A lone tryptophan, the only one in its chain, sits on a strand at the binding site of this target, a RelE/ParE family toxin from a type II toxin-antitoxin system of Betaproteobacteria. The binder is an antibody Fv. All structures and binding effects here are computed, not measured.

Target: MKIQLLSTAFADIAEAQMFYEQQQKDLGVYFQDAIFADIDSLIVYAGVHSQFFGFYRALSKIFPYAIYYKVEAESVIVWHILDCRARPTHIKRMLKN

Starting design: VH: QVHLVQSGSELKKPGASVKVSCKASGYTFTKLIIKWVRQAPGQGLEWMGWIMAESGFPAYAQGFTGRFVFSLDTSVDTAFLEISSLKTEDTGIYYCATDDYDPSGPTGELLQYSGVWGRGTLVTVSS VL: QSVLTQPPSASGTPGQSVNISCSGSSSNFRRSDVYWYQQLPGTAPKLLIYRDNKRASGVPDRFSGSKSDTSASLAISGLRSEDEADYYCATTDFKSLGWLFGGGTKLTVL

Predicted complex (target, then binder):
């Protein structure tokens, strides 16, 4: 099982990290470490989460963020990592191809 | 399908400013992440950073956090790179690039890769 | 921060196979996609390989990519004179949350 992040997910992490780092020194680093731990858990738990807008949705353990992913063959493909508090219409638009 | 059109070459003196444009078409602009790449004469490709068209969030590579500014005008689907206080070592070709989508790919598979490039904008800084 | 290392040059004769290597850190390569670009003189880079081993549209199957935990390779079989170009690997860097390019490899076809 291989985990791959699309450029959109990578950019989501970068934006969120900057947001948290601006609130408190090293909070952005903590966010990044927590999110990667959540992403790494998908090696075991991929496919067991409920689906939203055609994507599996895994909740971050520590932060109010959700990981939106698909499973194809031997890979978990992470599409987006979005704030759970965002409007549902925004989330749907981000996930729409 | 996605297409990037860059502004023409620029000849500038040290200390001036330049603004390079990158107009996108063929896809929803706010879905794009516009990446900027510099290539000095005879040198390799150098990552400068990106801007997310949805949020306007820019991220800059190390060494590009001062005089370089990414911006957008979503009313004309255009990204901009502005370089202030130009130096002779800023001479080079500046590319914009973005991911493409292949809707004809395998069932259920969407491809995101940096496969769409502008033709480049030559910026020459000479005293 | 992170560095992608490529040999500065490579060469081959028509019909041979060549490999161009790209070395990076294991922590980054395990989680990131590797891209390969061809740059002909005077032109913009052209994507050859994405997601480690997938060919971009219109790229002949004599171009192939592979990746391990610490390195990636672009293989060109049936080498042709038009393959003479600069080749760049690129990847995401999770430490800087940005992109990295290798220094490029100038391929000469003799």
């Amino acid at each position: 099982m291989k985990i791959q992040l699309l450029s959109t997910a990578f950019a989501d992490i970068a934006e969120a990290q900057m947001f948290y780092e601006q609130q408190q020194k090293d909070l952005g680093v903590y966010f990044q470490d927590a999110i990667f731990a959540d992403i790494d858990s998908l090696i075991v738990y991929a496919g067991v989460h409920s689906q939203f807008f055609g994507f599996y949705r895994a909740l971050s353990k520590i932060f109010p963020y959700a990981i939106y992913y698909k499973v194809e063959a031997e890979s978990v493909i992470v599409w987006h990592i979005l704030d759970c508090r965002a409007r549902p219409t925004h989330i749907k638009r981000m996930l729409k191809n | 399908q996605v297409h990037l059109v860059q502004s023409g070459s620029e000849l500038k003196k040290p200390g001036a400013s330049v603004k390079v444009s990158c107009k996108a078409s063929g896809y929803t602009f706010t879905k794009l992440i516009i990446k900027w790449v510099r290539q000095a004469p005879g040198q390799g490709l150098e990552w400068m950073g990106w801007i997310m068209a949805e949020s306007g969030f820019p991220a800059y590579a190390q060494g590009f956090t001062g005089r370089f500014v990414f911006s957008l005008d979503t009313s004309v689907d255009t990204a901009f790179l502005e370089i202030s206080s130009l130096k002779t070592e800023d001479t080079g070709i500046y590319y914009c690039a973005t991911d493409d989508y292949d809707p004809s790919g395998p069932t259920g598979e969407l491809l995101q890769y940096s496969g769409v490039w502008g033709r480049g904008t030559l910026v020459t800084v000479s005293s | 921060q992170s560095v992608l290392t490529q040999p500065p040059s490579a060469s081959g004769t028509p019909g041979q196979s060549v490999n161009i290597s790209c070395s990076g850190s294991s922590s980054n390569f395990r989680r990131s996609d590797v891209y390969w670009y061809q740059q002909l003189p005077g032109t913009a880079p052209k994507l050859l390989i994405y997601r480690d081993n997938k060919r971009a549209s219109g790229v002949p199957d004599r171009f192939s990519g592979s990746k391990s935990d610490t390195s990636a390779s672009l293989a060109i079989s049936g080498l042709r004179s038009e393959d003479e170009a600069d080749y760049y690997c690129a990847t995401t860097d999770f430490k800087s949350l940005g992109w990295l390019f290798g220094g490029g490899t100038k391929l000469t076809v003799l």

H: and L: mark the binder's heavy and light chains, each numbered sequentially. Unprefixed residues belong to the target. Each variant is built on, and compared with, the best design so far, called the current lead.

## Variant 1: CDR-L1

What does L:p.Arg31Tyr do, given that the arginine rests on Phe36 and forms a salt bridge with Asp40?

Prediction: The variant comes out ahead and becomes the current lead. Tyrosine packs against Ile3, Leu5, Phe36 and Ile39 and hydrogen-bonds to Asp40, while its backbone bonds to that of Leu5. L:Arg30 takes over the salt bridge. The ring probably suits this largely hydrophobic patch.

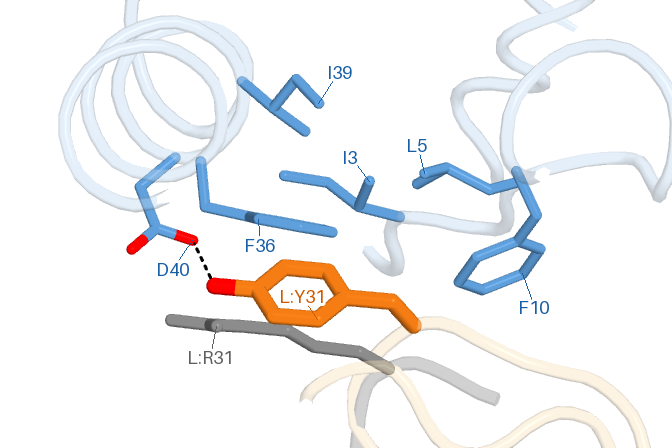
L:p.Arg31Tyr near Leu5, Phe36 and Asp40, with the old side chain gray, the new one orange and target residues blue. Here and below, any dashes link polar atoms that lie close in one sampled model; a bond that most other predictions lack is treated as absent in the text.

## Variant 2: CDR-H3 and CDR-L2

What follows from H:p.Gly105Phe with L:p.Asp52Ala? The glycine has no lasting contact; the aspartate forms a salt bridge with Lys2.

Prediction: This pair comes out ahead, and both substitutions join the current lead. Phenylalanine only grazes Glu72 and alanine makes no stable contact, so the contacts hardly explain the gain.

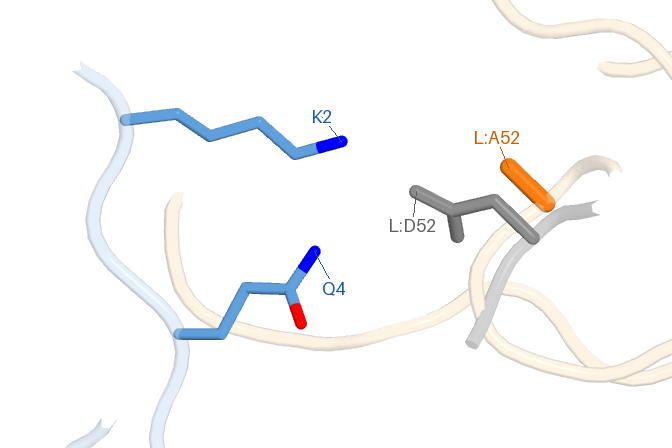
L:p.Asp52Ala beside Lys2 and Gln4.

## Variant 3: CDR-H2 and CDR-L3

How do H:p.Ser55Arg and L:p.Leu97Phe fare together? The serine hydrogen-bonds to Glu15; the leucine lies against Ile13, Ala14, Gln32 and Phe36.

Prediction: They fall far behind and are dropped. Arginine forms a salt bridge with Glu15, and phenylalanine adds Phe10 to the leucine's partners. Either larger side chain might fit poorly despite these contacts.

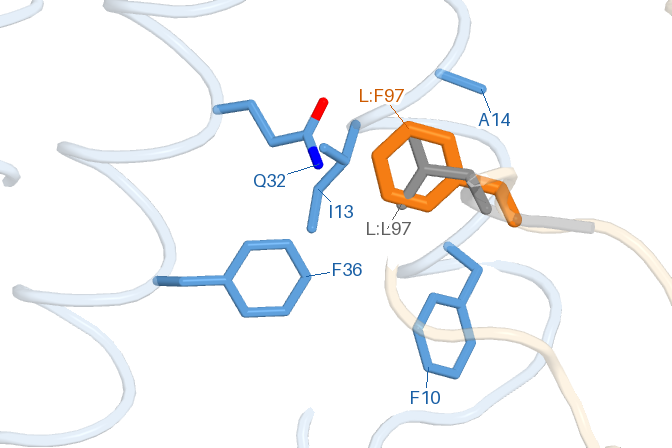
L:p.Leu97Phe among Phe10, Ile13, Ala14, Gln32 and Phe36.

## Variant 4: CDR-L1

What happens with L:p.Tyr31Arg, which replaces the ring touching Leu5, Phe36 and Asp40?

Prediction: The reversal lands far behind, so tyrosine stays. Arginine holds only a salt bridge to Asp40, and L:Arg30 loses its own. In this setting, charge seems a poor trade for the packing and the backbone bond to Leu5.

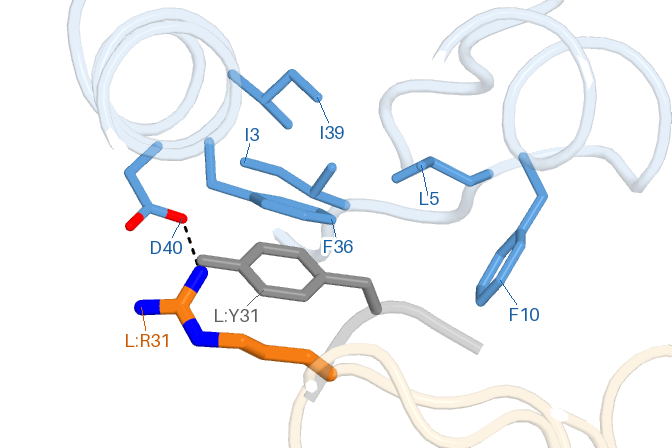
L:p.Tyr31Arg near Leu5, Phe36 and Asp40.

## Variant 5: CDR-L1

How does L:p.Tyr31His affect the same contacts with Leu5, Phe36 and Asp40?

Prediction: Histidine finishes far behind and is not kept. It hydrogen-bonds to Asp40 but loses Leu5 and Phe36, perhaps because its ring is smaller and more polar.

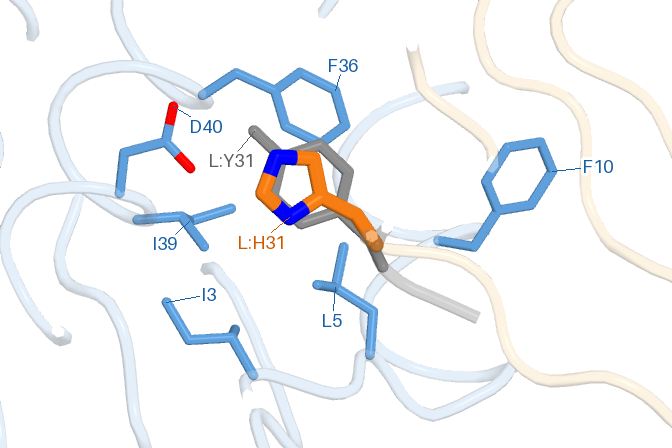
L:p.Tyr31His near Leu5, Phe36 and Asp40.

## Variant 6: CDR-H3 and CDR-L1

What comes of pairing H:p.Asp102Glu with L:p.Tyr31Arg? The aspartate has no regular partner, while the tyrosine touches Leu5, Phe36 and Asp40.

Prediction: The current lead stays, with this variant far behind. Glutamate finds no partner either, and arginine reaches Phe36 and Asp40 but not Leu5. The result resembles that of the arginine alone.

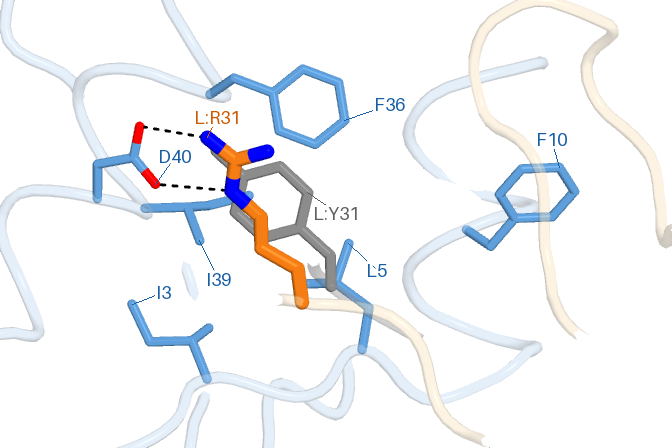
L:p.Tyr31Arg near Leu5, Phe36 and Asp40.

## Variant 7: CDR-H3 and CDR-L1

What comes of pairing H:p.Ser114Leu with L:p.Tyr31Arg? The serine has no regular partner, while the tyrosine touches Leu5, Phe36 and Asp40.

Prediction: The combination comes out ahead and is the new current lead. The pose shifts: H:Phe105 settles against Glu72 and Ala73, H:Met52 gains Thr8, and H:Ser55 loses its bond to Glu15. L:Arg31 meets Phe36 and Asp40. Since arginine alone fell far behind, H:Leu114 appears to make the difference. It has no stable target contact, so it may act by reshaping CDR-H3.

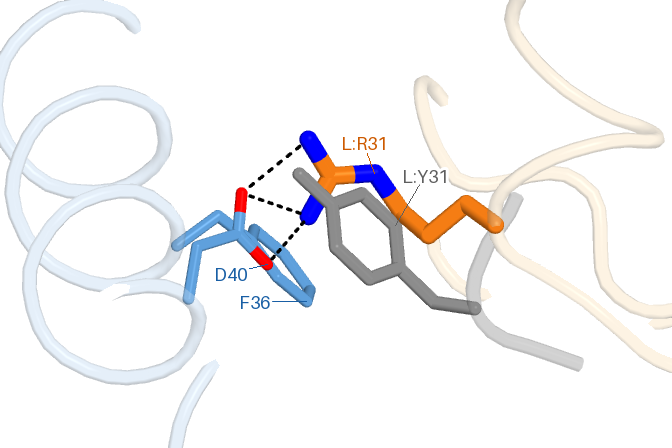
L:p.Tyr31Arg beside Phe36 and Asp40, with the old binder laid onto the new pose.

## Variant 8: CDR-H1 and CDR-H2

What is the effect of H:p.Ile33Asn plus H:p.Ser55Ile? The isoleucine covers Ser7 and Thr8; the serine now just brushes Glu15.

Prediction: Far behind, this variant is discarded. It adopts a different pose, with asparagine bonding to Glu15 and the new isoleucine against Met18 and Gln22. Lost packing at Ser7 and Thr8 may contribute, but the substitutions cannot be separated.

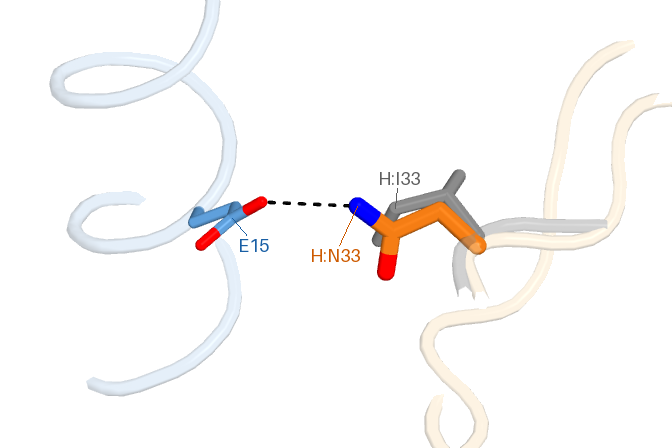
H:p.Ile33Asn beside Glu15, with the old binder laid onto the new pose.

## Variant 9: CDR-H2 and CDR-L1

Where do H:p.Phe57Tyr and L:p.Asp33Val leave the design? The phenylalanine lies on Ala14, Glu15 and Met18; the aspartate pairs with Lys2 and hydrogen-bonds to Gln4.

Prediction: It ends up far behind, and neither is kept. Tyrosine retains only Glu15, and valine cannot make the aspartate's polar bonds. Either loss could be responsible.

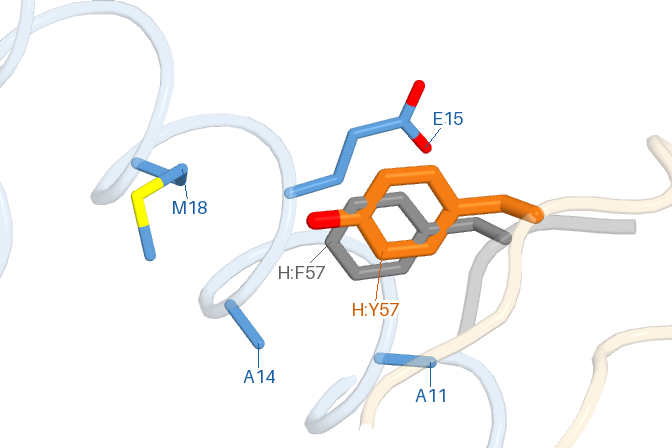
H:p.Phe57Tyr near Ala14, Glu15 and Met18.

## Variant 10: CDR-H3

What does H:p.Glu109Arg change? The glutamate packs against Leu6, Ile77 and Trp79, hydrogen-bonds to Trp79, and sits near the like-charged Glu72.

Prediction: Arginine comes out behind, so glutamate remains. The new side chain touches Trp79 and bonds to Asn97, but gives up Leu6, Ile77 and the Trp79 hydrogen bond. That fit apparently matters more than relieving charge repulsion.

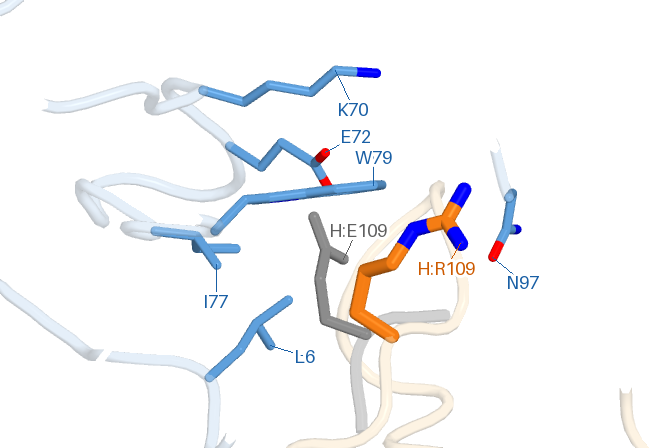
H:p.Glu109Arg near Leu6, Glu72, Ile77, Trp79 and Asn97.

## Variant 11: CDR-H2 and CDR-H3

How does the design respond to H:p.Phe57Leu with H:p.Glu109Pro? The old residues contact Ala14, Glu15 and Met18, and Leu6, Ile77 and Trp79, respectively.

Prediction: It drops far behind, and the current lead stands. Leucine loses Ala14; proline loses Ile77 and cannot hydrogen-bond to Trp79. The pose shifts and H:Lys31 releases the backbone of Arg93, Met94 and Lys96, which may add to the cost.

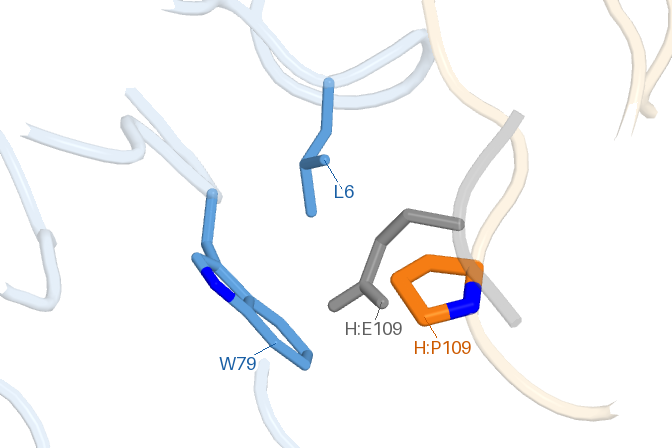
H:p.Glu109Pro beside Leu6 and Trp79, with the old binder laid onto the new pose.

## Variant 12: CDR-L3

What about L:p.Thr92Leu, where the threonine touches Phe10?

Prediction: The two designs come out about level, and threonine is retained. Leucine also touches Phe10, while L:Asp33 loses its salt bridge to Lys2. The extra hydrophobic bulk seems to add little.

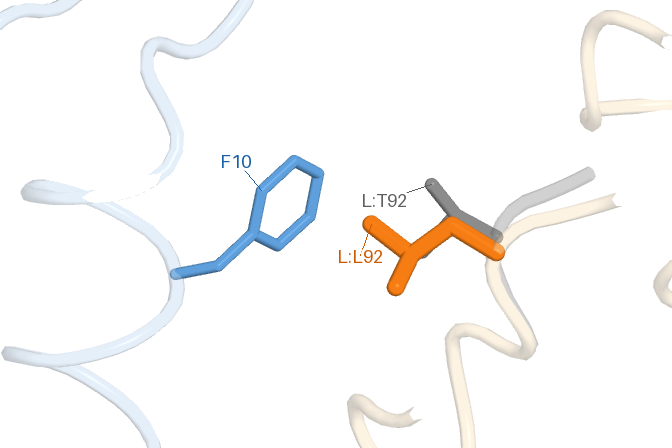
L:p.Thr92Leu beside Phe10.

## Variant 13: CDR-H1 and CDR-H2

What results from H:p.Ile33Tyr and H:p.Ser55Ala? The isoleucine rests on Ser7 and Thr8, and the serine grazes Glu15.

Prediction: The pair comes out far behind and is set aside. Tyrosine adds Ala11, and alanine has no lasting contact. H:Met52 loses Thr8, while H:Lys31 and H:Glu54 lose Met94, so the ring may be crowding its neighbours.

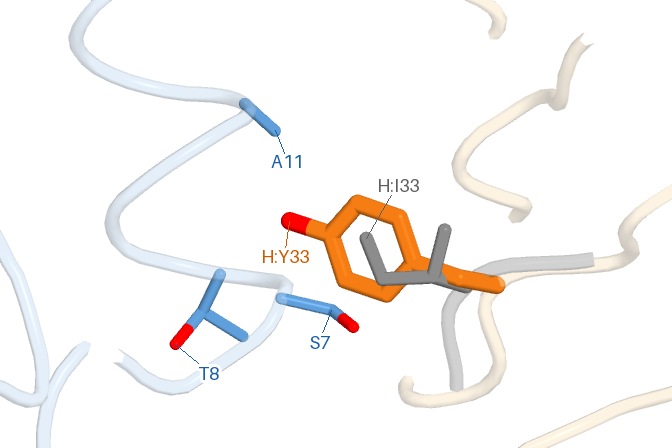
H:p.Ile33Tyr near Ser7, Thr8 and Ala11.

## Variant 14: CDR-L3

How does L:p.Leu97Ile play out, with the leucine lying against Ile13, Ala14, Gln32 and Phe36?

Prediction: Isoleucine comes out behind, leaving leucine in place. It holds none of those contacts steadily. The two are isomers, so shape is the likely cause: isoleucine branches closer to the backbone.

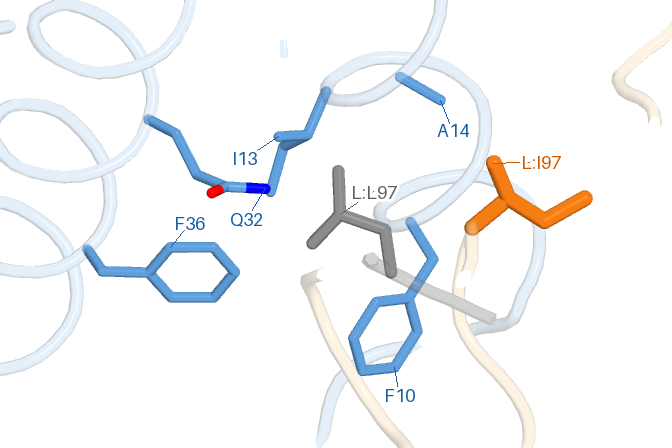
L:p.Leu97Ile near Ile13, Ala14, Gln32 and Phe36.

## Variant 15: CDR-H2

What do H:p.Met52Leu and H:p.Ser55Asp do together? The methionine spans Thr8 and Ala11; the serine skims Glu15.

Prediction: They finish far behind and are not adopted. Leucine keeps only Ala11, and aspartate places a negative charge near Glu15. Either could drive the accompanying pose shift, which breaks the bonds from H:Lys31 to the target backbone.

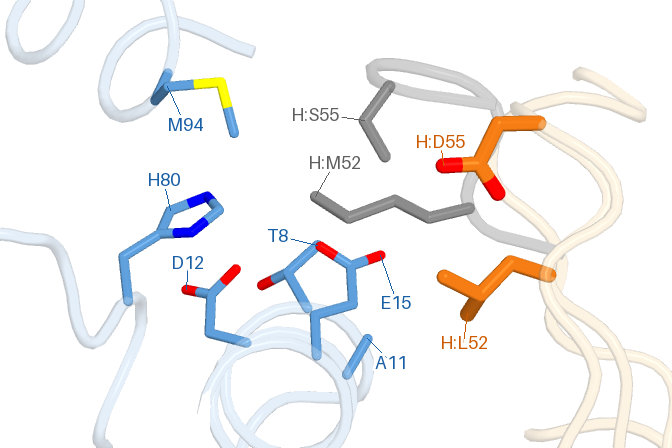
H:p.Met52Leu and H:p.Ser55Asp near Thr8, Ala11 and Glu15.

## What this target wants

Variant 7 is the best design overall, far ahead of the start in the prediction and with a confidently modelled interface. It carries H:p.Gly105Phe, H:p.Ser114Leu and L:p.Asp52Ala.

Final design: VH: QVHLVQSGSELKKPGASVKVSCKASGYTFTKLIIKWVRQAPGQGLEWMGWIMAESGFPAYAQGFTGRFVFSLDTSVDTAFLEISSLKTEDTGIYYCATDDYDPSFPTGELLQYLGVWGRGTLVTVSS VL: QSVLTQPPSASGTPGQSVNISCSGSSSNFRRSDVYWYQQLPGTAPKLLIYRANKRASGVPDRFSGSKSDTSASLAISGLRSEDEADYYCATTDFKSLGWLFGGGTKLTVL

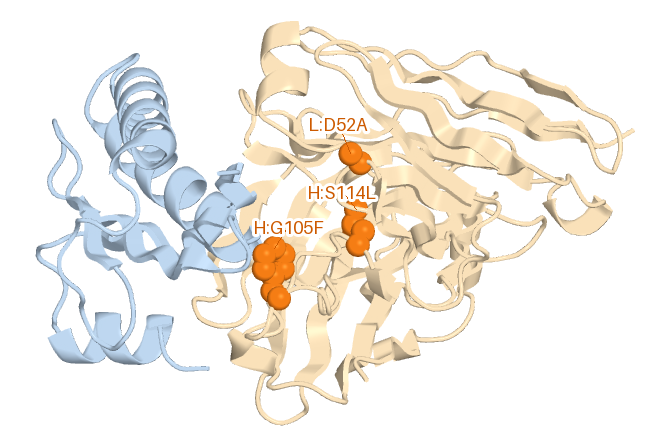
The final complex, with the target pale blue, the binder pale orange and side chains that differ from the start as orange spheres.

The predictions favor close-fitting nonpolar side chains against the helices: leucine at L:97 and phenylalanine at L:94 near Phe36, and H:Ile33, H:Met52 and H:Phe57 along the face from Ser7 to Met18. On the strands, they favor glutamate at H:109 against Trp79, with H:Phe105 covering Glu72 and Ile77.

Polar contacts complete the modelled interface: H:Lys31 with the backbone near the target's C-terminus, H:Glu54 with Arg93, and L:Asp33 with Lys2 and Gln4. Position L:31 needs to reach Phe36 and Asp40, with tyrosine preferred while H:114 is serine and arginine succeeding alongside H:Leu114.

The predictions argue against histidine at L:31, isoleucine at L:97 and arginine at H:109. Every replacement of H:Ile33, H:Met52, H:Ser55, H:Phe57 or L:Asp33 also falls far behind, though only in pairs, so the cost of each alone is unknown.